The target is a PaaI family thioesterase from Burkholderiaceae.

Target sequence: MDIRMTAERLAQQGWRRHAPKGFTGLIGPLWSRTEQGILAFGLIAGEDHLNPAGLVHGGMLATLLDQVISTASWQAVGRLPCVTIQLDAQFLSAVKAGAFVEARAEVVKKTREIVFARGELTVSMTIVATGNAVLKILQAVSSH

Starting minibinder sequence: SSREELIRDLRALIEALYDFDAEEAKRLIREIKRKNPERKKVFDRIYDLVEALNLDMAFDEARQVLKEVQ

Here is the predicted structure of the unmutated complex.
């Protein structure tokens, strides 16, 4: 599949492309789309994401889970920054290069200081991974 | 009017960050830095956060700047 054709199709479907620097940039361009006020993320799996068995590395999938869970938590707590304390991931199906991996999350519960959130990764509507997380809300972060 | 313009620009930046629009945020930060060279340090820091896709931290810091200007 031509990566440029896939990017054009994603843009036509309302996905915005991000080319971040730093750690996030190492996994390649990240895509986001607002769905009923909630951000979804996506990533086109490429050769650089593969483990020795030729399948997408669990660490890349975990990074995408952390991204969507952190952003959903941020949105749910009035855009206060959150830090992940625990991320529990289950890798349910193999992912191959060329797949567009979509990420969505929801907040299960929030307190004044803690968010409990759940995330899912899908490829073509099939769940390939799930995540559960505990996050701390950074209420003094404005001093940074 | 320079203060009023900075407030408008900061609100636009905050809106872009709110919407997770990193490319628009970077464009706005470059424009704000050009118009407000005395504030280069804080906007360089916000820019670096956006480039790393740390939009939660960038949002918080941009809101702090707006609060200080108002």
């Amino acid at each position: 599949m031509d990566i440029r054709m896939t990017a054009e199709r994603l843009a036509q479907q309302g996905w915005r492309r991000h080319a971040p620097k730093g750690f996030t940039g190492l996994i390649g361009p990240l895509w986001s789309r607002t769905e009923q006020g909630i951000l979804a993320f996506g990533l086109i799996a490429g050769e650089d994401h593969l483990n020795p068995a030729g399948l997408v590395h669990g660490g890349m999938l975990a990074t995408l889970l952390d991204q969507v869970i952190s952003t959903a938590s941020w949105q749910a707590v009035g855009r206060l920054p959150c830090v992940t304390i625990q991320l529990d991931a289950q890798f349910l199906s193999a992912v191959k290069a060329g797949a567009f991996v979509e990420a969505r999350a929801e907040v299960v519960k929030k307190t004044r200081e803690i968010v409990f959130a759940r995330g899912e990764l899908t490829v073509s509507m099939t769940i390939v991974a799930t995540g559960n997380a505990v996050l701390k809300i950074l209420q003094a972060v404005s001093s940074h | 009017s320079s203060r009023e313009e900075l407030i408008r620009d900061l609100r636009a930046l905050i809106e872009a960050l709110y919407d997770f629009d990193a490319e628009e945020a970077k464009r706005l930060i470059r424009e704000i830095k050009r118009k407000n060279p005395e504030r280069k340090k804080v906007f360089d820091r916000i820019y670096d956060l956006v480039e790393a896709l740390n939009l939660d931290m960038a949002f918080d810091e941009a809101r702090q700047v707006l609060k200080e200007v108002q």

All structures, and all judgements of whether a swap helps, harms or preserves binding, are computed rather than measured.

## Mutant 1: position 17

With a swap of L to E at position 17 of the binder, predicted binding goes down. L17, in helix 1, only grazes the target's W74, and the mutant cannot be placed reliably on the target. So slight a contact explains little, although a charge here may disturb the binder's own hydrophobic packing.

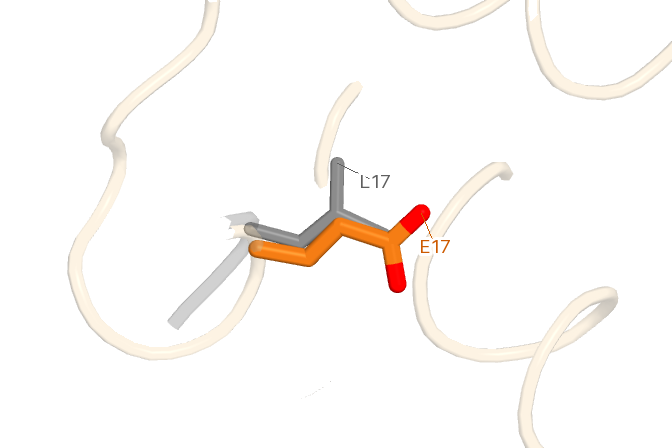
L to E at position 17, with the old side chain gray and the new one orange; target residues, otherwise blue, are too distant to appear. These views use one predicted model apiece and draw its polar contacts as dashes; only those that persist from model to model count as bonds in the text.

## Mutant 2: position 51

In the mutant carrying L in place of E at position 51, the modelled interaction is greatly weakened. E51, in helix 3, lies against the target's K21, forming a salt bridge and a backbone-to-backbone hydrogen bond with it. No dependable pose emerges with leucine, plausibly because an uncharged side chain cannot pair with the lysine.

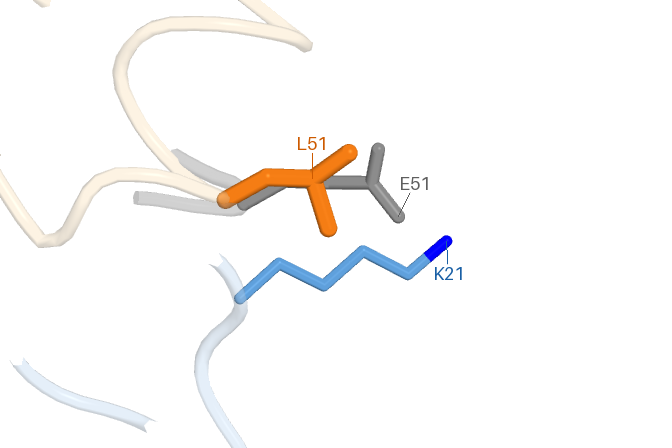
E to L at position 51, overlaid on the baseline pose beside target K21.

## Mutant 3: position 51

Relative to the baseline, E to Y at position 51 makes the predicted interaction much weaker. Tyrosine can form hydrogen bonds, but it puts a bulky, neutral ring where glutamate offers a charge to the target's K21. The mutant's placement is uncertain, and the result suggests that a polar group alone is insufficient.

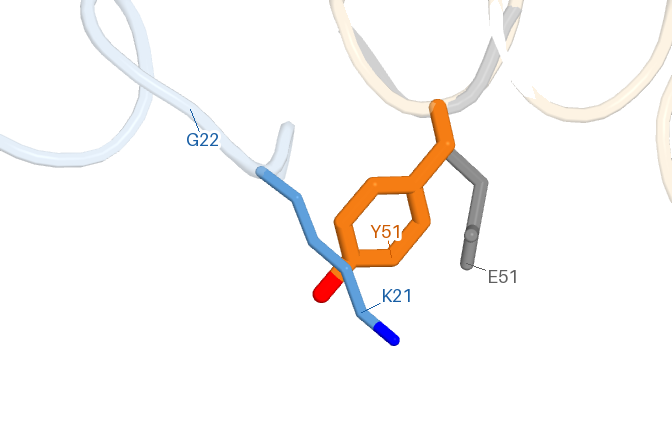
E to Y at position 51, superimposed on the baseline pose with target K21 and G22.

## Mutant 4: position 18

The swap of Y to R at position 18 gives a binder expected to be looser than the baseline. Y18, in helix 1, rests against the target's R79 and makes a backbone hydrogen bond to it. Bringing another arginine close to R79 may cause repulsion, though there is no trustworthy model of the mutant complex to confirm this.

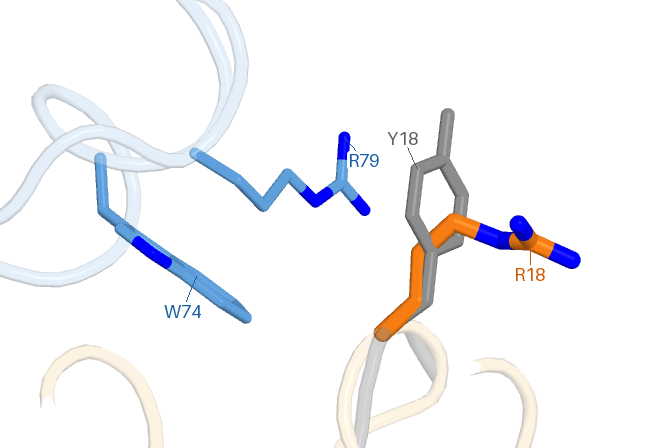
Y to R at position 18, laid onto the baseline pose near target W74 and R79.

## Mutant 5: position 51

With E to I at position 51, predicted binding falls sharply, and the binder's position on the target is unresolved. Isoleucine cannot reproduce the salt bridge to target K21. Its branching may also suit the helix less well, but the missing charge is the simpler inference, since leucine and tyrosine share that deficit.

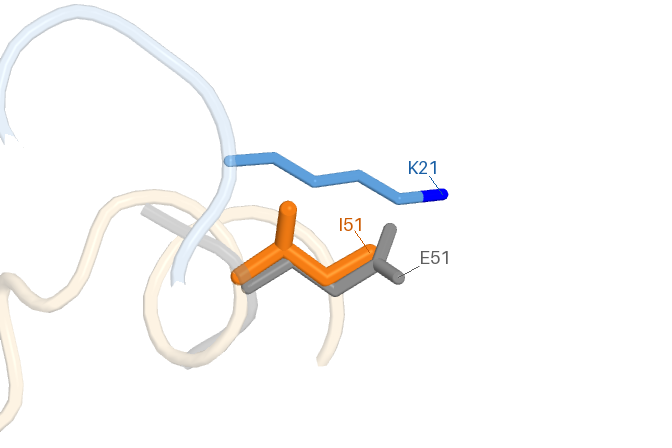
E to I at position 51, overlaid on the baseline pose next to target K21.

## Mutant 6: position 59

In the mutant with F to M at position 59, the computed interaction is severely weakened. F59, in helix 4, sits against the target's W74 and R79. Methionine remains hydrophobic but is flexible and differently shaped, so it may fit this space poorly. Without a reliable pose, the cause remains open.

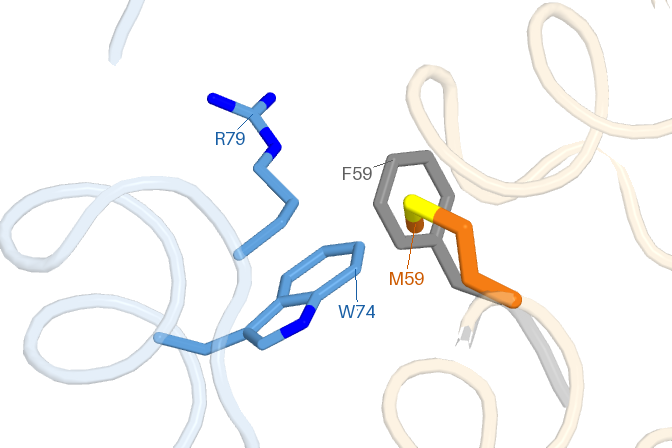
F to M at position 59, superimposed on the baseline pose with target W74 and R79.

## Mutant 7: position 55

Compared with the baseline, L to F at position 55 makes the predicted interaction weaker. L55, in helix 4, has only marginal contact with the target's W74, and the mutant takes up no well-defined position. The larger ring might crowd its neighbours, but the contacts do not establish this.

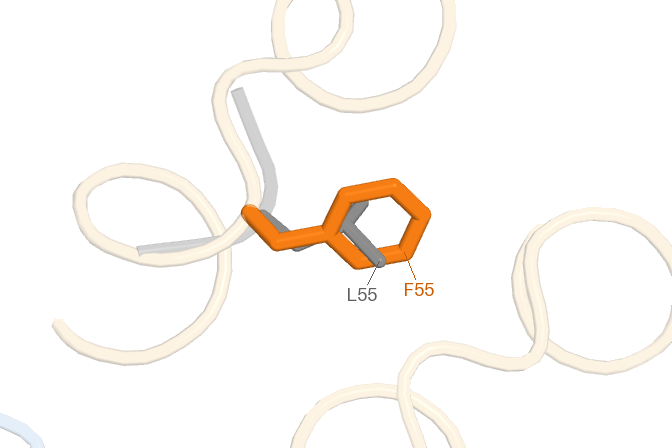
L to F at position 55, laid onto the baseline pose, with no target residue near enough to draw.

## Mutant 8: position 52

The swap of A to E at position 52 leaves expected binding on par with the baseline. From helix 3, both side chains merely brush the target's P20, K21 and T24. The added acid forms no salt bridge despite the nearby lysine, which may be why it brings no benefit. The starting design remains the baseline.

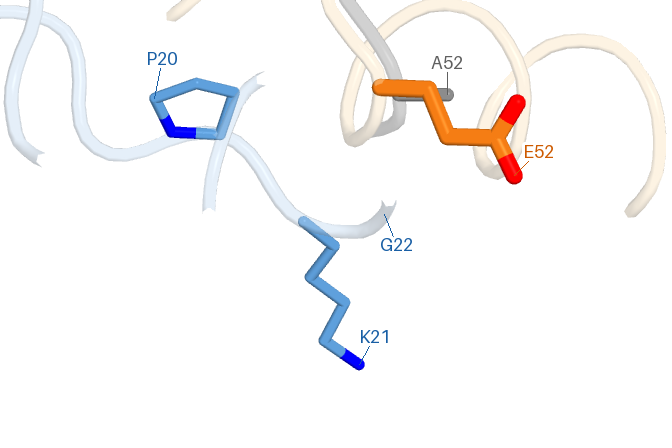
A to E at position 52, with target P20, K21 and G22.

## Mutant 9: position 18

With Y to F at position 18, predicted binding drops steeply, and no convincing pose is found. The swap removes only the hydroxyl from the ring that lies against target R79. That oxygen may provide a favourable polar partner for the arginine, although the baseline's packing and backbone hydrogen bond do not explain so large a loss.

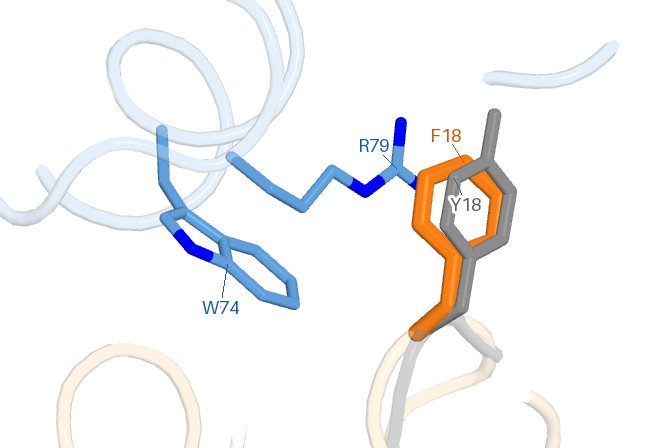
Y to F at position 18, overlaid on the baseline pose beside target W74 and R79.

## Mutant 10: position 17

In the mutant with L to F at position 17, the modelled interaction is much weakened. Leucine hardly reaches the target's W74, and the arrangement with phenylalanine is uncertain. Since both a charged and a larger hydrophobic replacement fare worse, leucine may matter mainly for its fit within the binder.

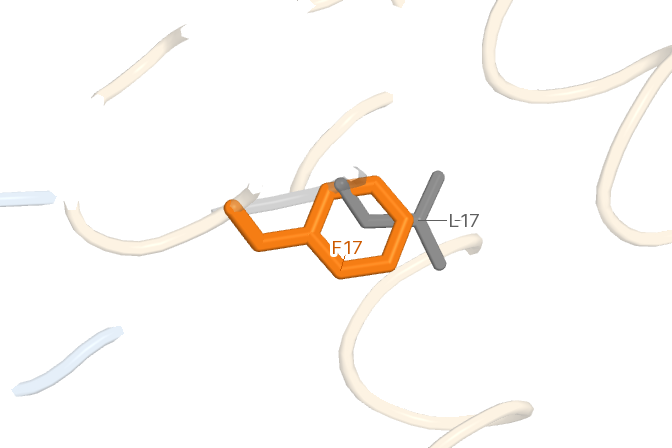
L to F at position 17, with no target residue close enough to be shown.

## Mutant 11: position 22

Relative to the baseline, A to D at position 22 makes the predicted interaction stronger. A22, in helix 2, scarcely meets the target's H18, whereas aspartate forms a hydrogen bond with this strand residue. The short carboxylate appears well placed to turn proximity into a specific polar contact. This mutant becomes the baseline.

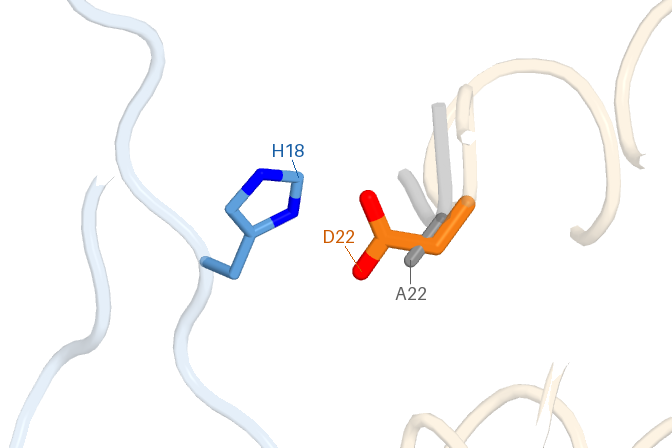
A to D at position 22, with target H18.

## Mutant 12: position 18

The swap of Y to E at position 18 gives a binder expected to match the baseline. In the D22 background, Y18 has a further hydrogen bond to target R79 besides the backbone one; glutamate keeps only the packing. Elsewhere, binder D21 comes to rest on target R16, while binder F20 loses contact with target T71.

Attraction between the acid and R79 may offset these losses. Glutamate and tyrosine both carry side-chain oxygen, which arginine and phenylalanine lack, although those swaps belong to an earlier baseline. Y18 is retained.

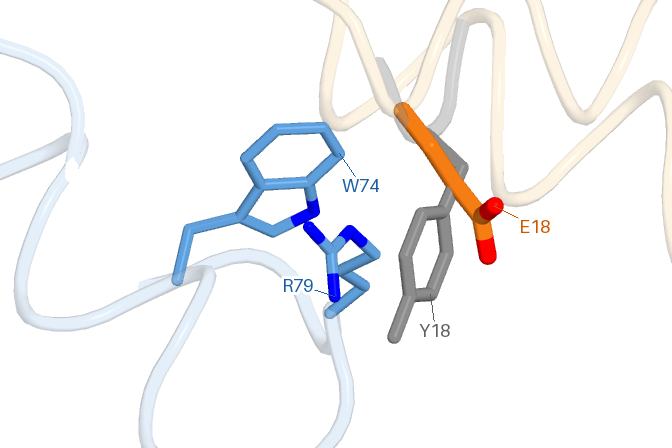
Y to E at position 18, with target W74 and R79.

## Mutant 13: position 56

With D to P at position 56, predicted binding rises substantially. In the current baseline, D56 in helix 4 lies against the target's W74; proline contacts both W74 and P81, and binder D21 gains packing against target R16. A nonpolar ring probably suits the tryptophan and proline surface better than a carboxylate does, and its rigidity may also steady the backbone. P56 is carried forward with D22.

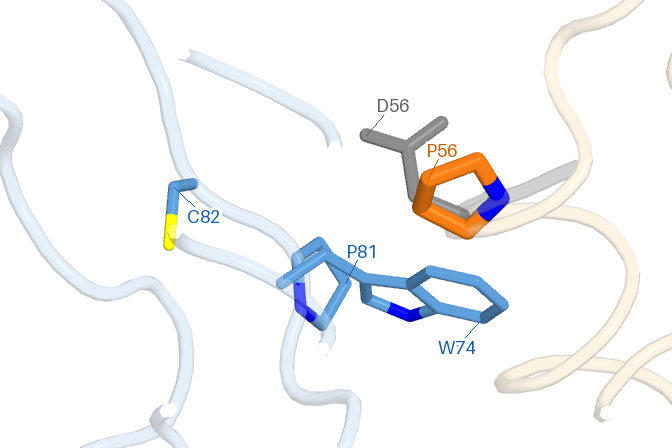
D to P at position 56, with target W74, P81 and C82.

## Mutant 14: position 20

In the mutant with F to Y at position 20, the computed interaction is preserved. F20, on a binder loop, nestles among the target's H18, L39, F41 and T71 and makes a backbone hydrogen bond to R16. Tyrosine keeps all of these, adding contact with target W74 and a hydrogen bond to Q67. The cost of stripping water from the hydroxyl may cancel the gain, and the baseline keeps F20.

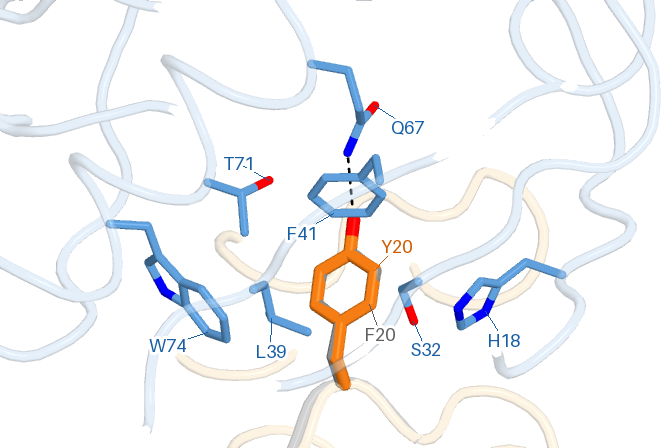
F to Y at position 20, among target residues including H18, L39, F41, Q67, T71 and W74.

## Mutant 15: position 59

Compared with the baseline, F to A at position 59 makes the predicted interaction stronger. Alanine gives up the ring's packing against target W74 and R79, keeping only a faint contact with W74. Binder Y18 now leans on W74, though it loses its additional hydrogen bond to R79, and binder R63 forms a hydrogen bond to the R79 backbone.

Removing bulk seems to let neighbouring residues settle against the target, which the longer methionine may not allow. The comparison is imperfect, because the methionine mutant lacks D22 and P56. A59 joins the baseline.

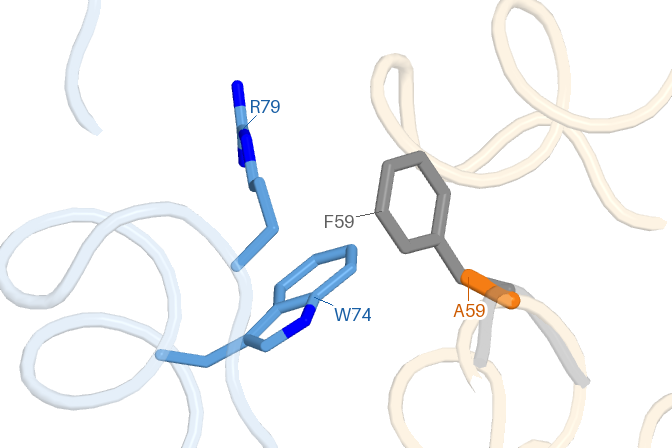
F to A at position 59, with target W74 and R79.

## Mutant 16: position 51

The swap of E to D at position 51 yields a binder expected to be about as tight as the baseline. Aspartate retains the salt bridge, backbone hydrogen bond and packing with target K21. Set beside the leucine, tyrosine and isoleucine mutants, this suggests that negative charge matters more than side-chain length. E51 stays in place.

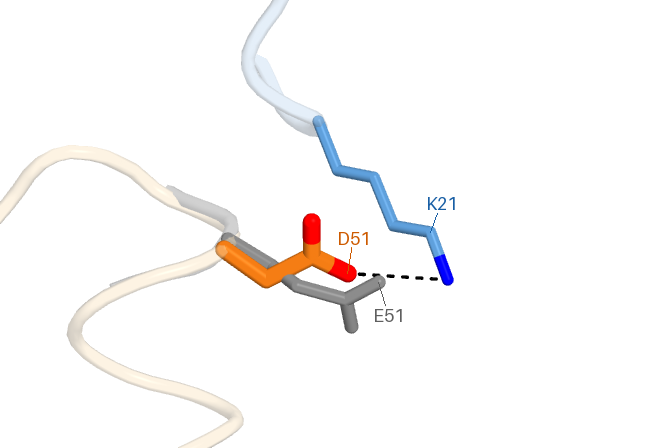
E to D at position 51, with target K21.

## The resulting design and the target's preferences

The best design overall is mutant 15, which combines A to D at position 22, D to P at position 56 and F to A at position 59. Its predicted binding is far better than that of the starting design, and its interface is modelled with confidence.

Final sequence: SSREELIRDLRALIEALYDFDDEEAKRLIREIKRKNPERKKVFDRIYDLVEALNLPMAADEARQVLKEVQ

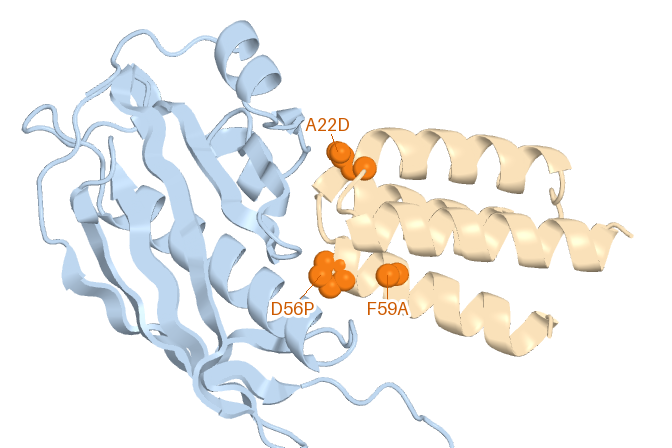
The whole final complex, with the target pale blue, the binder pale orange and the swapped side chains D22, P56 and A59 as orange spheres.

The predictions favour a binder that combines nonpolar packing with well-placed acids. Position 20 suits an aromatic ring, F or Y, against the target's H18, L39, F41, T71 and W74. Position 51 calls for E or D to pair with target K21, and position 22 for an aspartate that hydrogen bonds to target H18. Along the target's W74, R79 and P81, the preferred combination is tyrosine at 18, proline at 56 and a small alanine at 59; glutamate at 18 is tolerated in the one background examined.

Other binder residues support the final interface, although no swap tests them. D21 forms a salt bridge with target R16, L53 covers target H18 and P20, M57 and D60 meet target P81, and R63 bonds to the backbone of target R79.

The predictions argue against neutral, bulky residues at 51, arginine or phenylalanine at 18, and methionine at 59, at least in the starting background. They also favour keeping the leucines at 17 and 55, where every replacement tried lowers computed binding even though the leucines make little direct contact with the target.